User: What chemical problem does this site on the bacterial PhnB protein pose for a minibinder?

Model: The site combines strands with proline-rich loops, and greasy side chains sit among charged and polar groups. A helical binder has to cover the nonpolar patches without leaving polar atoms buried and unpaired. All structures and binding effects discussed here are computed, not measured.

User: Here are the sequences.

Target: MKIEPYLFFDGQAEEAMAFYEKALGAQREAAMRYADCPEPIPAEYMPPGGPQKILHGSLLIQGQRLMLSDGVPLESGGFRGFSLALQYDTEEQARAAFEHLSAEGRIIMPLGPTFFSPCYGMLFDRFGVQWMVMLAAESPPQA

Starting binder: SGRPLTPKERRRLQRYLKRLKEMFREVVKMLRETSSEENAVDYIRMLAMIAKFILDTERALRQ

Predicted starting complex, target first:
């Protein structure tokens, strides 16, 4: 069984994929653009920026899949009601990811010690996706 | 995987790909016929998921 997130952007899916390749070492999988689909989608349902936008794409991030699309946006406040949690083996890895993800975004809680964790932070990235970045369980690894 | 498909497996995937494309076309028809914005958004997201399965199947057929 797998749980794999599917993020629906309003025209920025490809830009987001490029950002996560750099920030998280993600590897891009094949994508389909609106222009390349088996049957033309009516023009009134094109995402902002036209038919070159992403109907479906995905990334592998350390063997785990994140799916992305430029779907027709509902009138909404963007990405709400969830956060993506990254658990790293070392503080150095967590810090690198946090710094990259927070570029042009908004830091909610700076990465650092809390009363319950030696390394924890929260942010919205530049696309409005919320991330939690933390050190996995206890460090060091098992004895 | 990286192993070659048997002829039987290849034919099965080719039939599946054909069915996926037919389903994609049917959902586009539903999208054209709907007057509901909520249904339209649902149909677009279905098209994105069908696109995923098409791409996955095409990848399997290339190996």
């Amino acid at each position: 069984m797998k749980i794999e997130p599917y993020l629906f952007f309003d025209g920025q899916a490809e830009e987001a994929m490029a950002f996560y390749e750099k920030a998280l070492g993600a590897q891009r999988e094949a994508a389909m653009r609106y222009a390349d689909c088996p049957e033309p989608i009516p023009a009134e349902y094109m995402p902002p920026g036209g038919p070159q936008k992403i109907l479906h794409g995905s990334l592998l991030i350390q063997g785990q899949r994140l799916m992305l699309s430029d779907g027709v946006p509902l009138e909404s406040g963007g990405f709400r009601g969830f956060s993506l949690a990254l658990q790293y083996d070392t503080e150095e890895q967590a810090r690198a990811a946090f710094e990259h993800l927070s570029a042009e975004g908004r830091i909610i809680m700076p990465l650092g010690p809390t009363f319950f964790s030696p390394c924890y932070g929260m942010l919205f990235d530049r696309f409005g996706v919320q991330w939690m970045v933390m050190l996995a369980a206890e460090s060091p690894p098992q004895a | 995987s990286g192993r070659p498909l048997t002829p039987k497996e290849r034919r099965r995937l080719q039939r599946y790909l054909k069915r996926l494309k037919e389903m994609f076309r049917e959902v586009v028809k539903m999208l054209r016929e709907t007057s509901s914005e909520e249904n339209a958004v649902d149909y677009i997201r279905m098209l994105a998921m069908i696109a995923k399965f098409i791409l996955d199947t095409e990848r399997a057929l290339r190996q």

Each replacement is in the binder, and each mutant is compared with the working design, the best so far. Is V28F with L31Y expected to make the binder stickier?

Model: No, it is predicted to be far less sticky. In the binder's first helix, Val28 touches target Glu39, and Leu31 rests against target Pro42 and Tyr45. The mutant has no reliable bound pose. Two aromatic rings may be too bulky against this loop, though their effects cannot be separated.

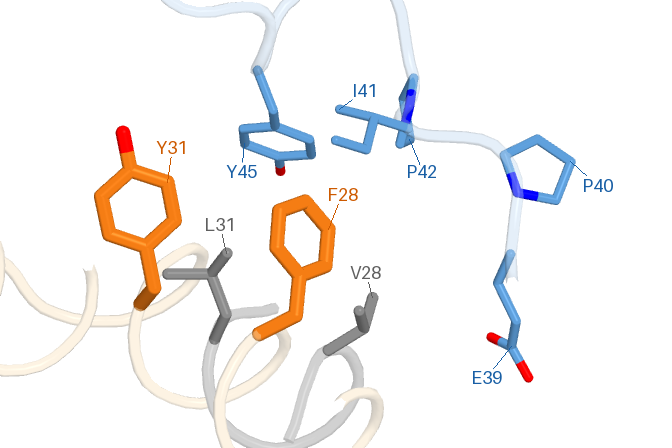
V28F and L31Y near target Glu39, Pro42 and Tyr45, with old side chains gray, new ones orange and target residues blue. In every panel, a dashed line is a polar contact in that particular model; some don't hold up in repeat predictions, and the text doesn't count them.

User: Is the I44Y, I54K mutant worth synthesizing, judging by its predicted binding?

Model: No, it is predicted to bind worse. Both positions are in the binder's second helix. Ile44 meets target Tyr45, Gly71 and Val72, whereas tyrosine keeps only Gly71 and adds Tyr34. Lys54 retains isoleucine's contact with target Met32 and reaches Pro38, but brings a charge to nonpolar neighbours. Either change could outweigh a new salt bridge from binder Arg45 to target Glu75.

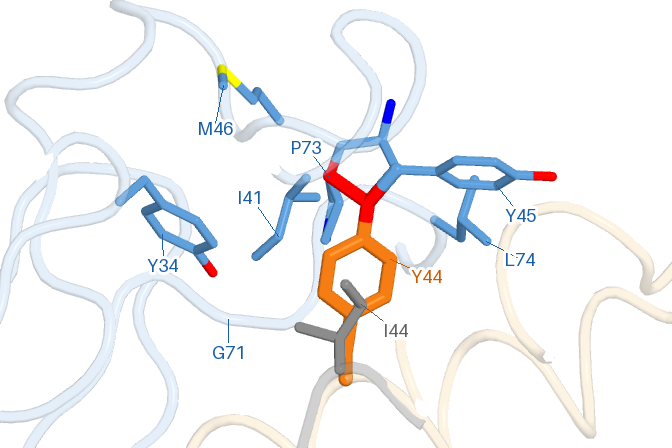
I44Y with target Tyr34, Tyr45 and Gly71.

User: Comment on whether F24K is predicted to favour or disfavour binding.

Model: It strongly disfavours binding in the prediction. Binder Phe24, in the first helix, lies against target Cys37, Pro38, Glu39 and Leu55. With lysine, no dependable complex emerges. Despite the nearby glutamate, a flexible, charged chain seems a poor substitute for a broad hydrophobic ring.

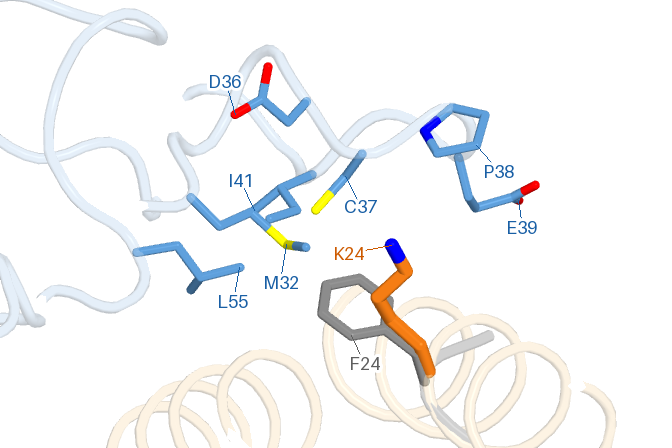
F24K with target Cys37, Pro38, Glu39 and Leu55.

User: Would A40H with A51V be expected to make the binder stickier?

Model: No, it is modelled as less sticky. In the second helix, His40 keeps alanine's contact with target Tyr45 and adds a hydrogen bond to it. Val51 still touches target Met32 and Leu55 and now reaches His56. However, binder Ile54 loses target Met32, and binder Leu55 loses target Ala31. Valine may wedge the helix away, but this pair cannot establish that.

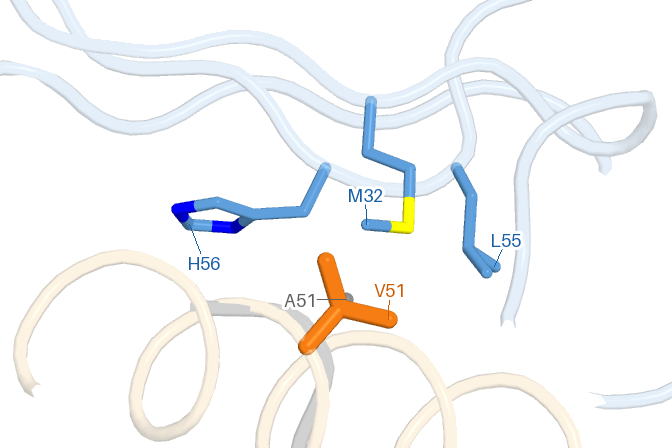
A51V with target Met32, Leu55 and His56.

User: Is I54V with R59Y worth making?

Model: Probably not; predicted binding looks unchanged. Toward the end of the second helix, valine preserves Ile54's contact with target Met32. Replacing binder Arg59 removes a positive charge near target Arg65, but the tyrosine finds no lasting partner. Relieving that possible repulsion brings no evident gain in this pair.

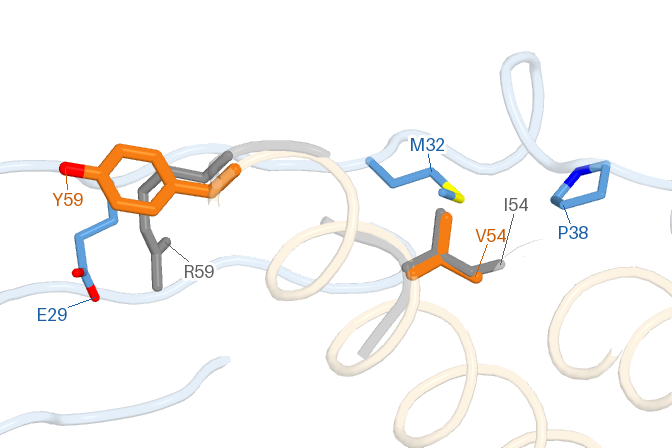
I54V and R59Y with target Glu29, Met32 and Pro38.

User: How does L31N affect modelled binding?

Model: It is predicted to disfavour binding. Binder Leu31 spans target Pro42 and Tyr45, while asparagine reaches only Tyr45. A short polar amide is presumably a poorer cover for these rings than leucine's hydrocarbon branch.

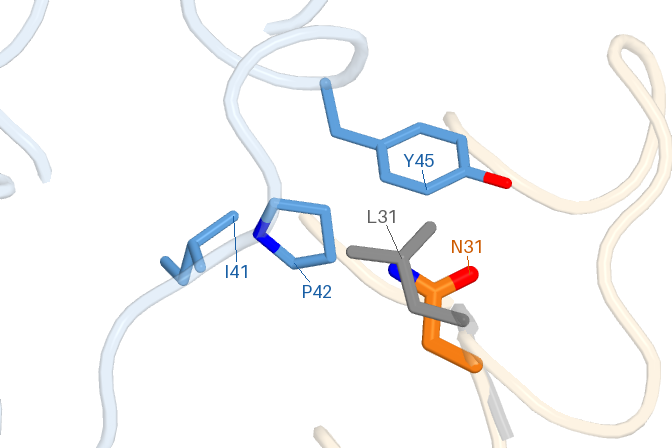
L31N with target Ile41, Pro42 and Tyr45.

User: Is L31Y with L47F predicted to be stickier?

Model: No, it is expected to be less sticky. Binder Tyr31 also keeps target Tyr45 and loses Pro42. In the second helix, Phe47 touches target Ile41 just as leucine does. The cost cannot be assigned to either replacement, although every mutant so far at position 31 is consistent with a preference for leucine's size and nonpolar character.

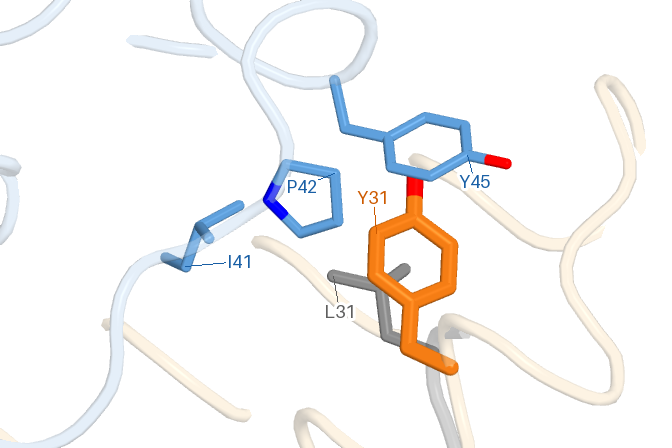
L31Y with target Ile41, Pro42 and Tyr45.

User: Is R45A worth synthesizing?

Model: Probably not; modelled binding stays about the same. Binder Arg45, in the second helix, leans on target Phe8, while alanine only grazes target Val72. The arginine appears dispensable. Binder Leu31 also loses target Pro42 here, so that loss alone cannot explain the results at position 31.

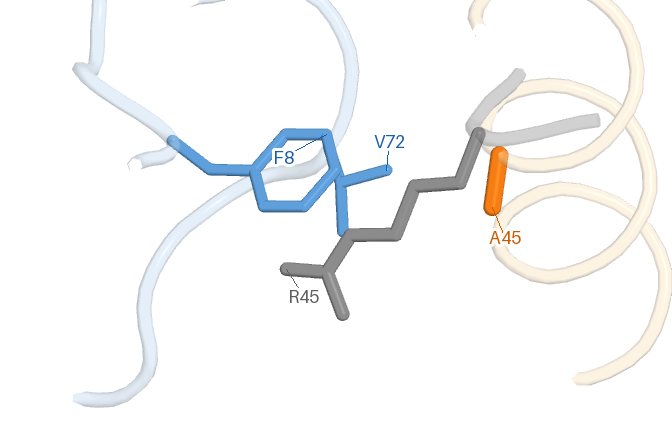
R45A with target Phe8 and Val72.

User: Does K52M favour or disfavour binding in the model?

Model: It is predicted to do neither. Methionine meets target His56 and Met67, as Lys52 does from the second helix, suggesting that the charge is unnecessary. Salt bridges appear from binder Asp56 to target Arg65 and from binder Arg59 to target Glu29. Meanwhile binder Phe24 loses target Glu39 and binder Arg45 loses target Phe8, so gains and losses may cancel.

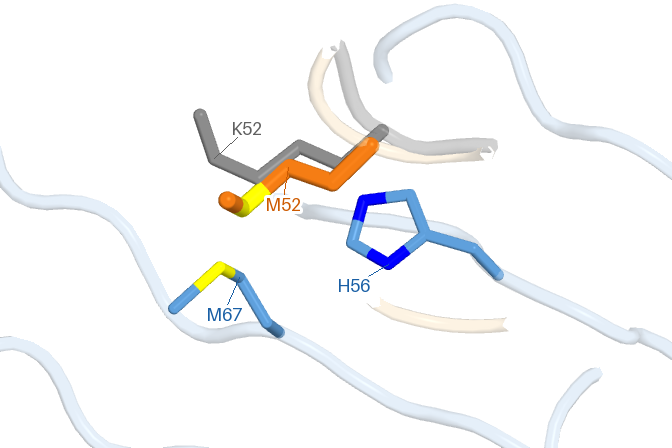
K52M with target His56 and Met67.

User: Is R32K expected to make the binder stickier?

Model: No, computed binding is about the same. Binder Arg32, in the first helix, forms a salt bridge with target Glu39, hydrogen bonds to the Pro40 backbone and touches Pro42. Lysine keeps only the Pro42 contact. The polar links may be worth little because water competes for them.

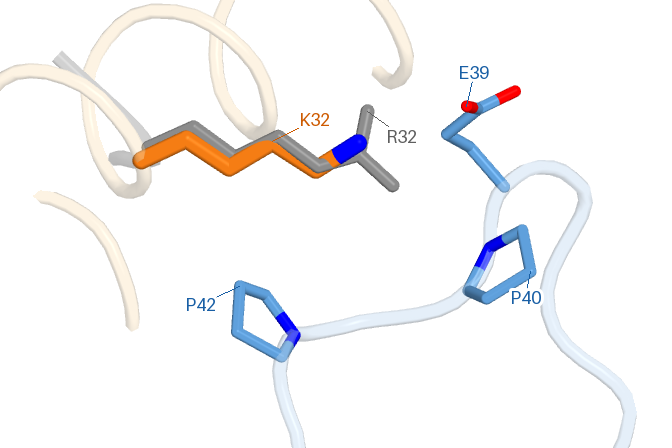
R32K with target Glu39, Pro40 and Pro42.

User: Is R32K combined with A51V worth making?

Model: No, it is expected to bind worse. Lys32 again touches only target Pro42, and since R32K alone looks neutral, valine is the likely cause. Val51 adds target His56 to alanine's contacts, but once more binder Ile54 loses target Met32 and binder Leu55 loses target Ala31. Both valine mutants suggest that this spot needs a small side chain to let the helix sit close.

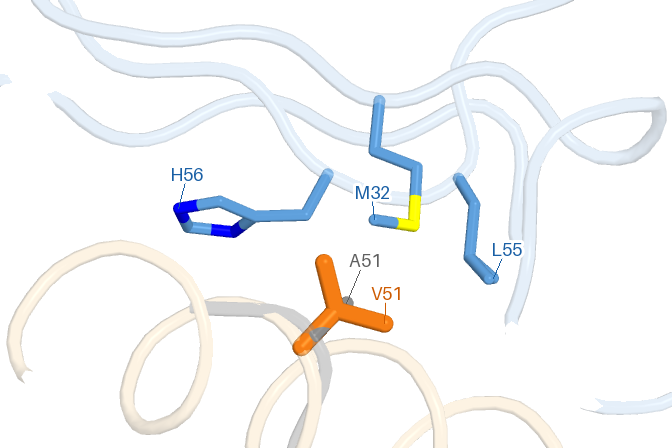
A51V with target Met32, Leu55 and His56.

User: Comment on the effect of F24L with L55F.

Model: The pair is expected to disfavour binding. Binder Leu24 keeps target Cys37, Pro38 and Glu39 but misses target Leu55, which phenylalanine reaches. In the second helix, binder Phe55 keeps target Ala30 and Met32 while trading Ala31 for Glu29. Binder Lys21 and Ile54 also lose target Pro38 and Met32, respectively. Moving the aromatic bulk seems to spoil the fit, though either replacement could be responsible.

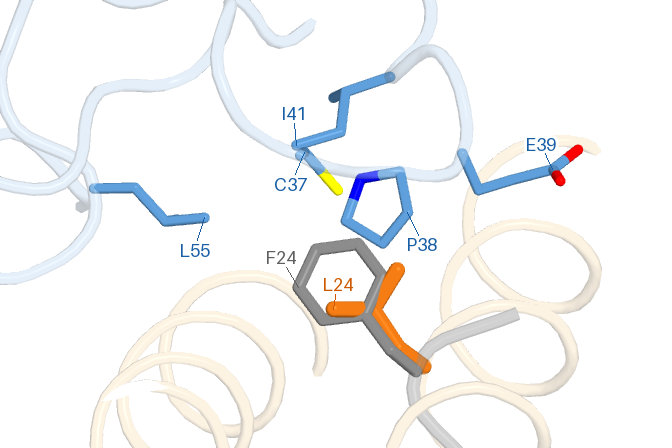
F24L with target Cys37, Pro38, Glu39 and Leu55.

User: Is A48K expected to make the binder stickier?

Model: Yes, it is predicted to be stickier. Binder Ala48, midway along the second helix, touches only target Leu55. Lysine extends along target Phe8, Leu55 and Ser69, hydrogen bonding to Tyr34, Ser69 and the backbones of Leu55 and Asp70. Its hydrocarbon stem can cover nonpolar surface while its ammonium tip finds oxygen partners, which plausibly repays the cost of taking a charge out of water. This mutant becomes the working design.

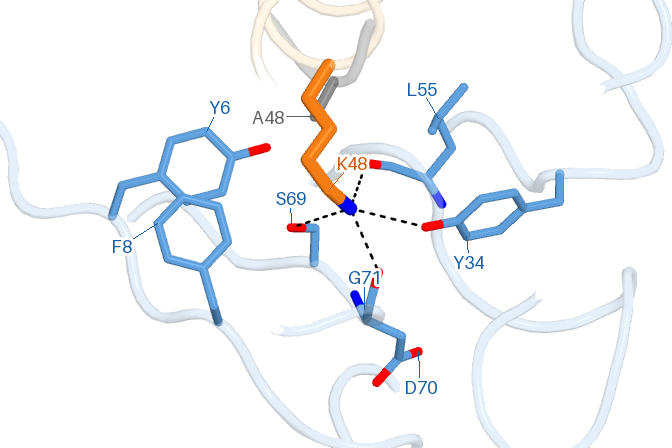
A48K with target Phe8, Tyr34, Leu55, Ser69 and Asp70.

User: Is adding K52G and F53D worth a synthesis?

Model: Yes, likely worth it, as predicted binding improves. In the second helix, Gly52 gives up lysine's contact with target Met67 and only brushes His56. Neither Phe53 nor Asp53 has a steady target partner. Elsewhere, binder Lys48 gains a backbone hydrogen bond with target His56, and binder Asp56 pairs with target Arg65.

Removing the long side chain may let the helix settle closer. Still, that salt bridge also appears with the neutral K52M, and neither replacement is tested alone, so the cause is uncertain. Both are carried into the working design.

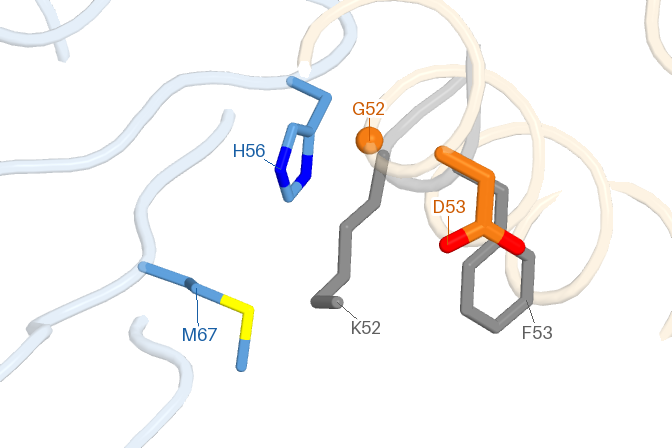
K52G and F53D with target His56 and Met67.

User: Is K48A now predicted to favour or disfavour binding?

Model: It disfavours binding in the model. Alanine touches target Leu55 and makes backbone hydrogen bonds with Tyr6 and His56, but loses lysine's bonds to target Tyr34, Ser69, Leu55 and Asp70, along with contact with Phe8 and Val72. This reversal supports a contribution from the lysine side chain even with Gly52 and Asp53 present, so Lys48 stays.

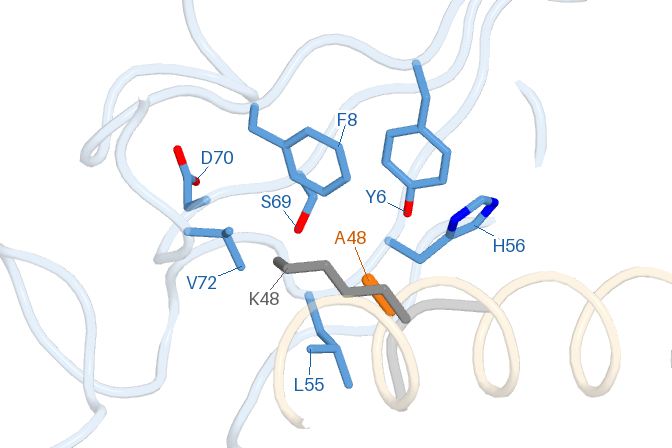
K48A with target Tyr6, Phe8, Leu55, His56, Ser69 and Asp70.

User: Would L47Q be expected to make the binder stickier?

Model: No, it is predicted to be less sticky. Binder Leu47 sits against target Ile41, whereas glutamine only skims Ile41 and Leu55. Binder Lys48 and Ala51 also lose their packing against target Leu55. A polar amide probably suits this greasy patch poorly. The earlier L47F mutant, though confounded by L31Y, gives no sign that extra bulk helps either.

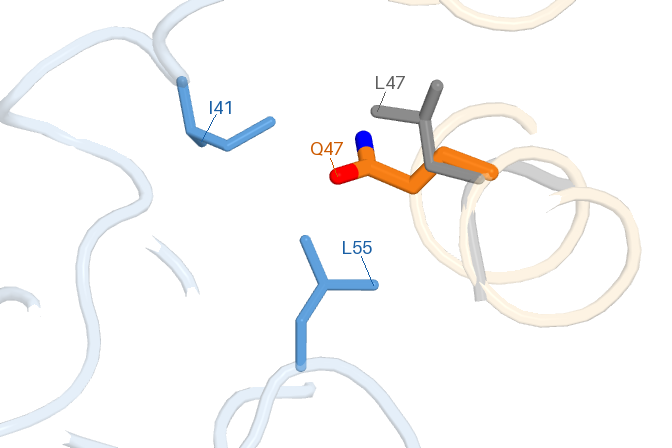
L47Q with target Ile41 and Leu55.

User: Which design is best overall?

Model: The one carrying A48K, K52G and F53D. It is predicted to bind far better than the starting binder, with a confidently modelled interface.

Its sequence is: SGRPLTPKERRRLQRYLKRLKEMFREVVKMLRETSSEENAVDYIRMLKMIAGDILDTERALRQ

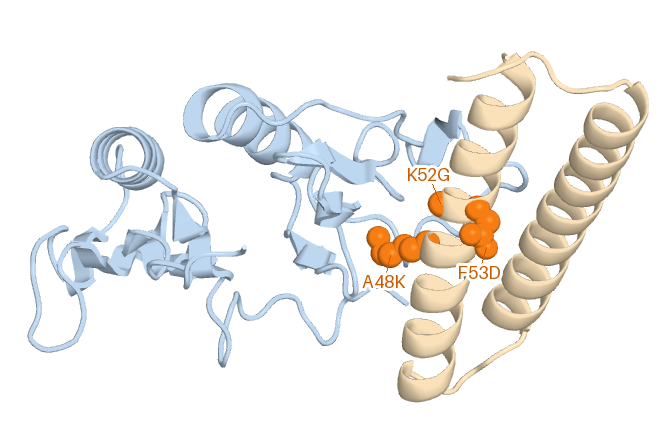
The final complex, with the target pale blue, the binder pale orange and side chains that differ from the start as orange spheres.

User: What does this target want from a binder?

Model: The predictions favour lysine at binder position 48, reaching past target Phe8 and Leu55 to hydrogen bond with Tyr34, Ser69 and backbone oxygens. Around it they favour nonpolar binder residues: aromatic Phe24 against target Pro38 and Leu55, Leu31 against target Pro42 and Tyr45, and Leu47 against target Ile41. Binder Ala51 is best kept small, and Gly52 with Asp53 is favoured as a pair.

Binder Val28, Ile44 and Leu55 also seem worth keeping, although the evidence comes only from paired replacements. Positions 32, 45 and 59 look more forgiving. The predictions argue against lysine at 24, polar amides at 31 or 47, valine at 51, and the larger aromatic rings in the combinations tried at 28, 31, 44, 47 and 55.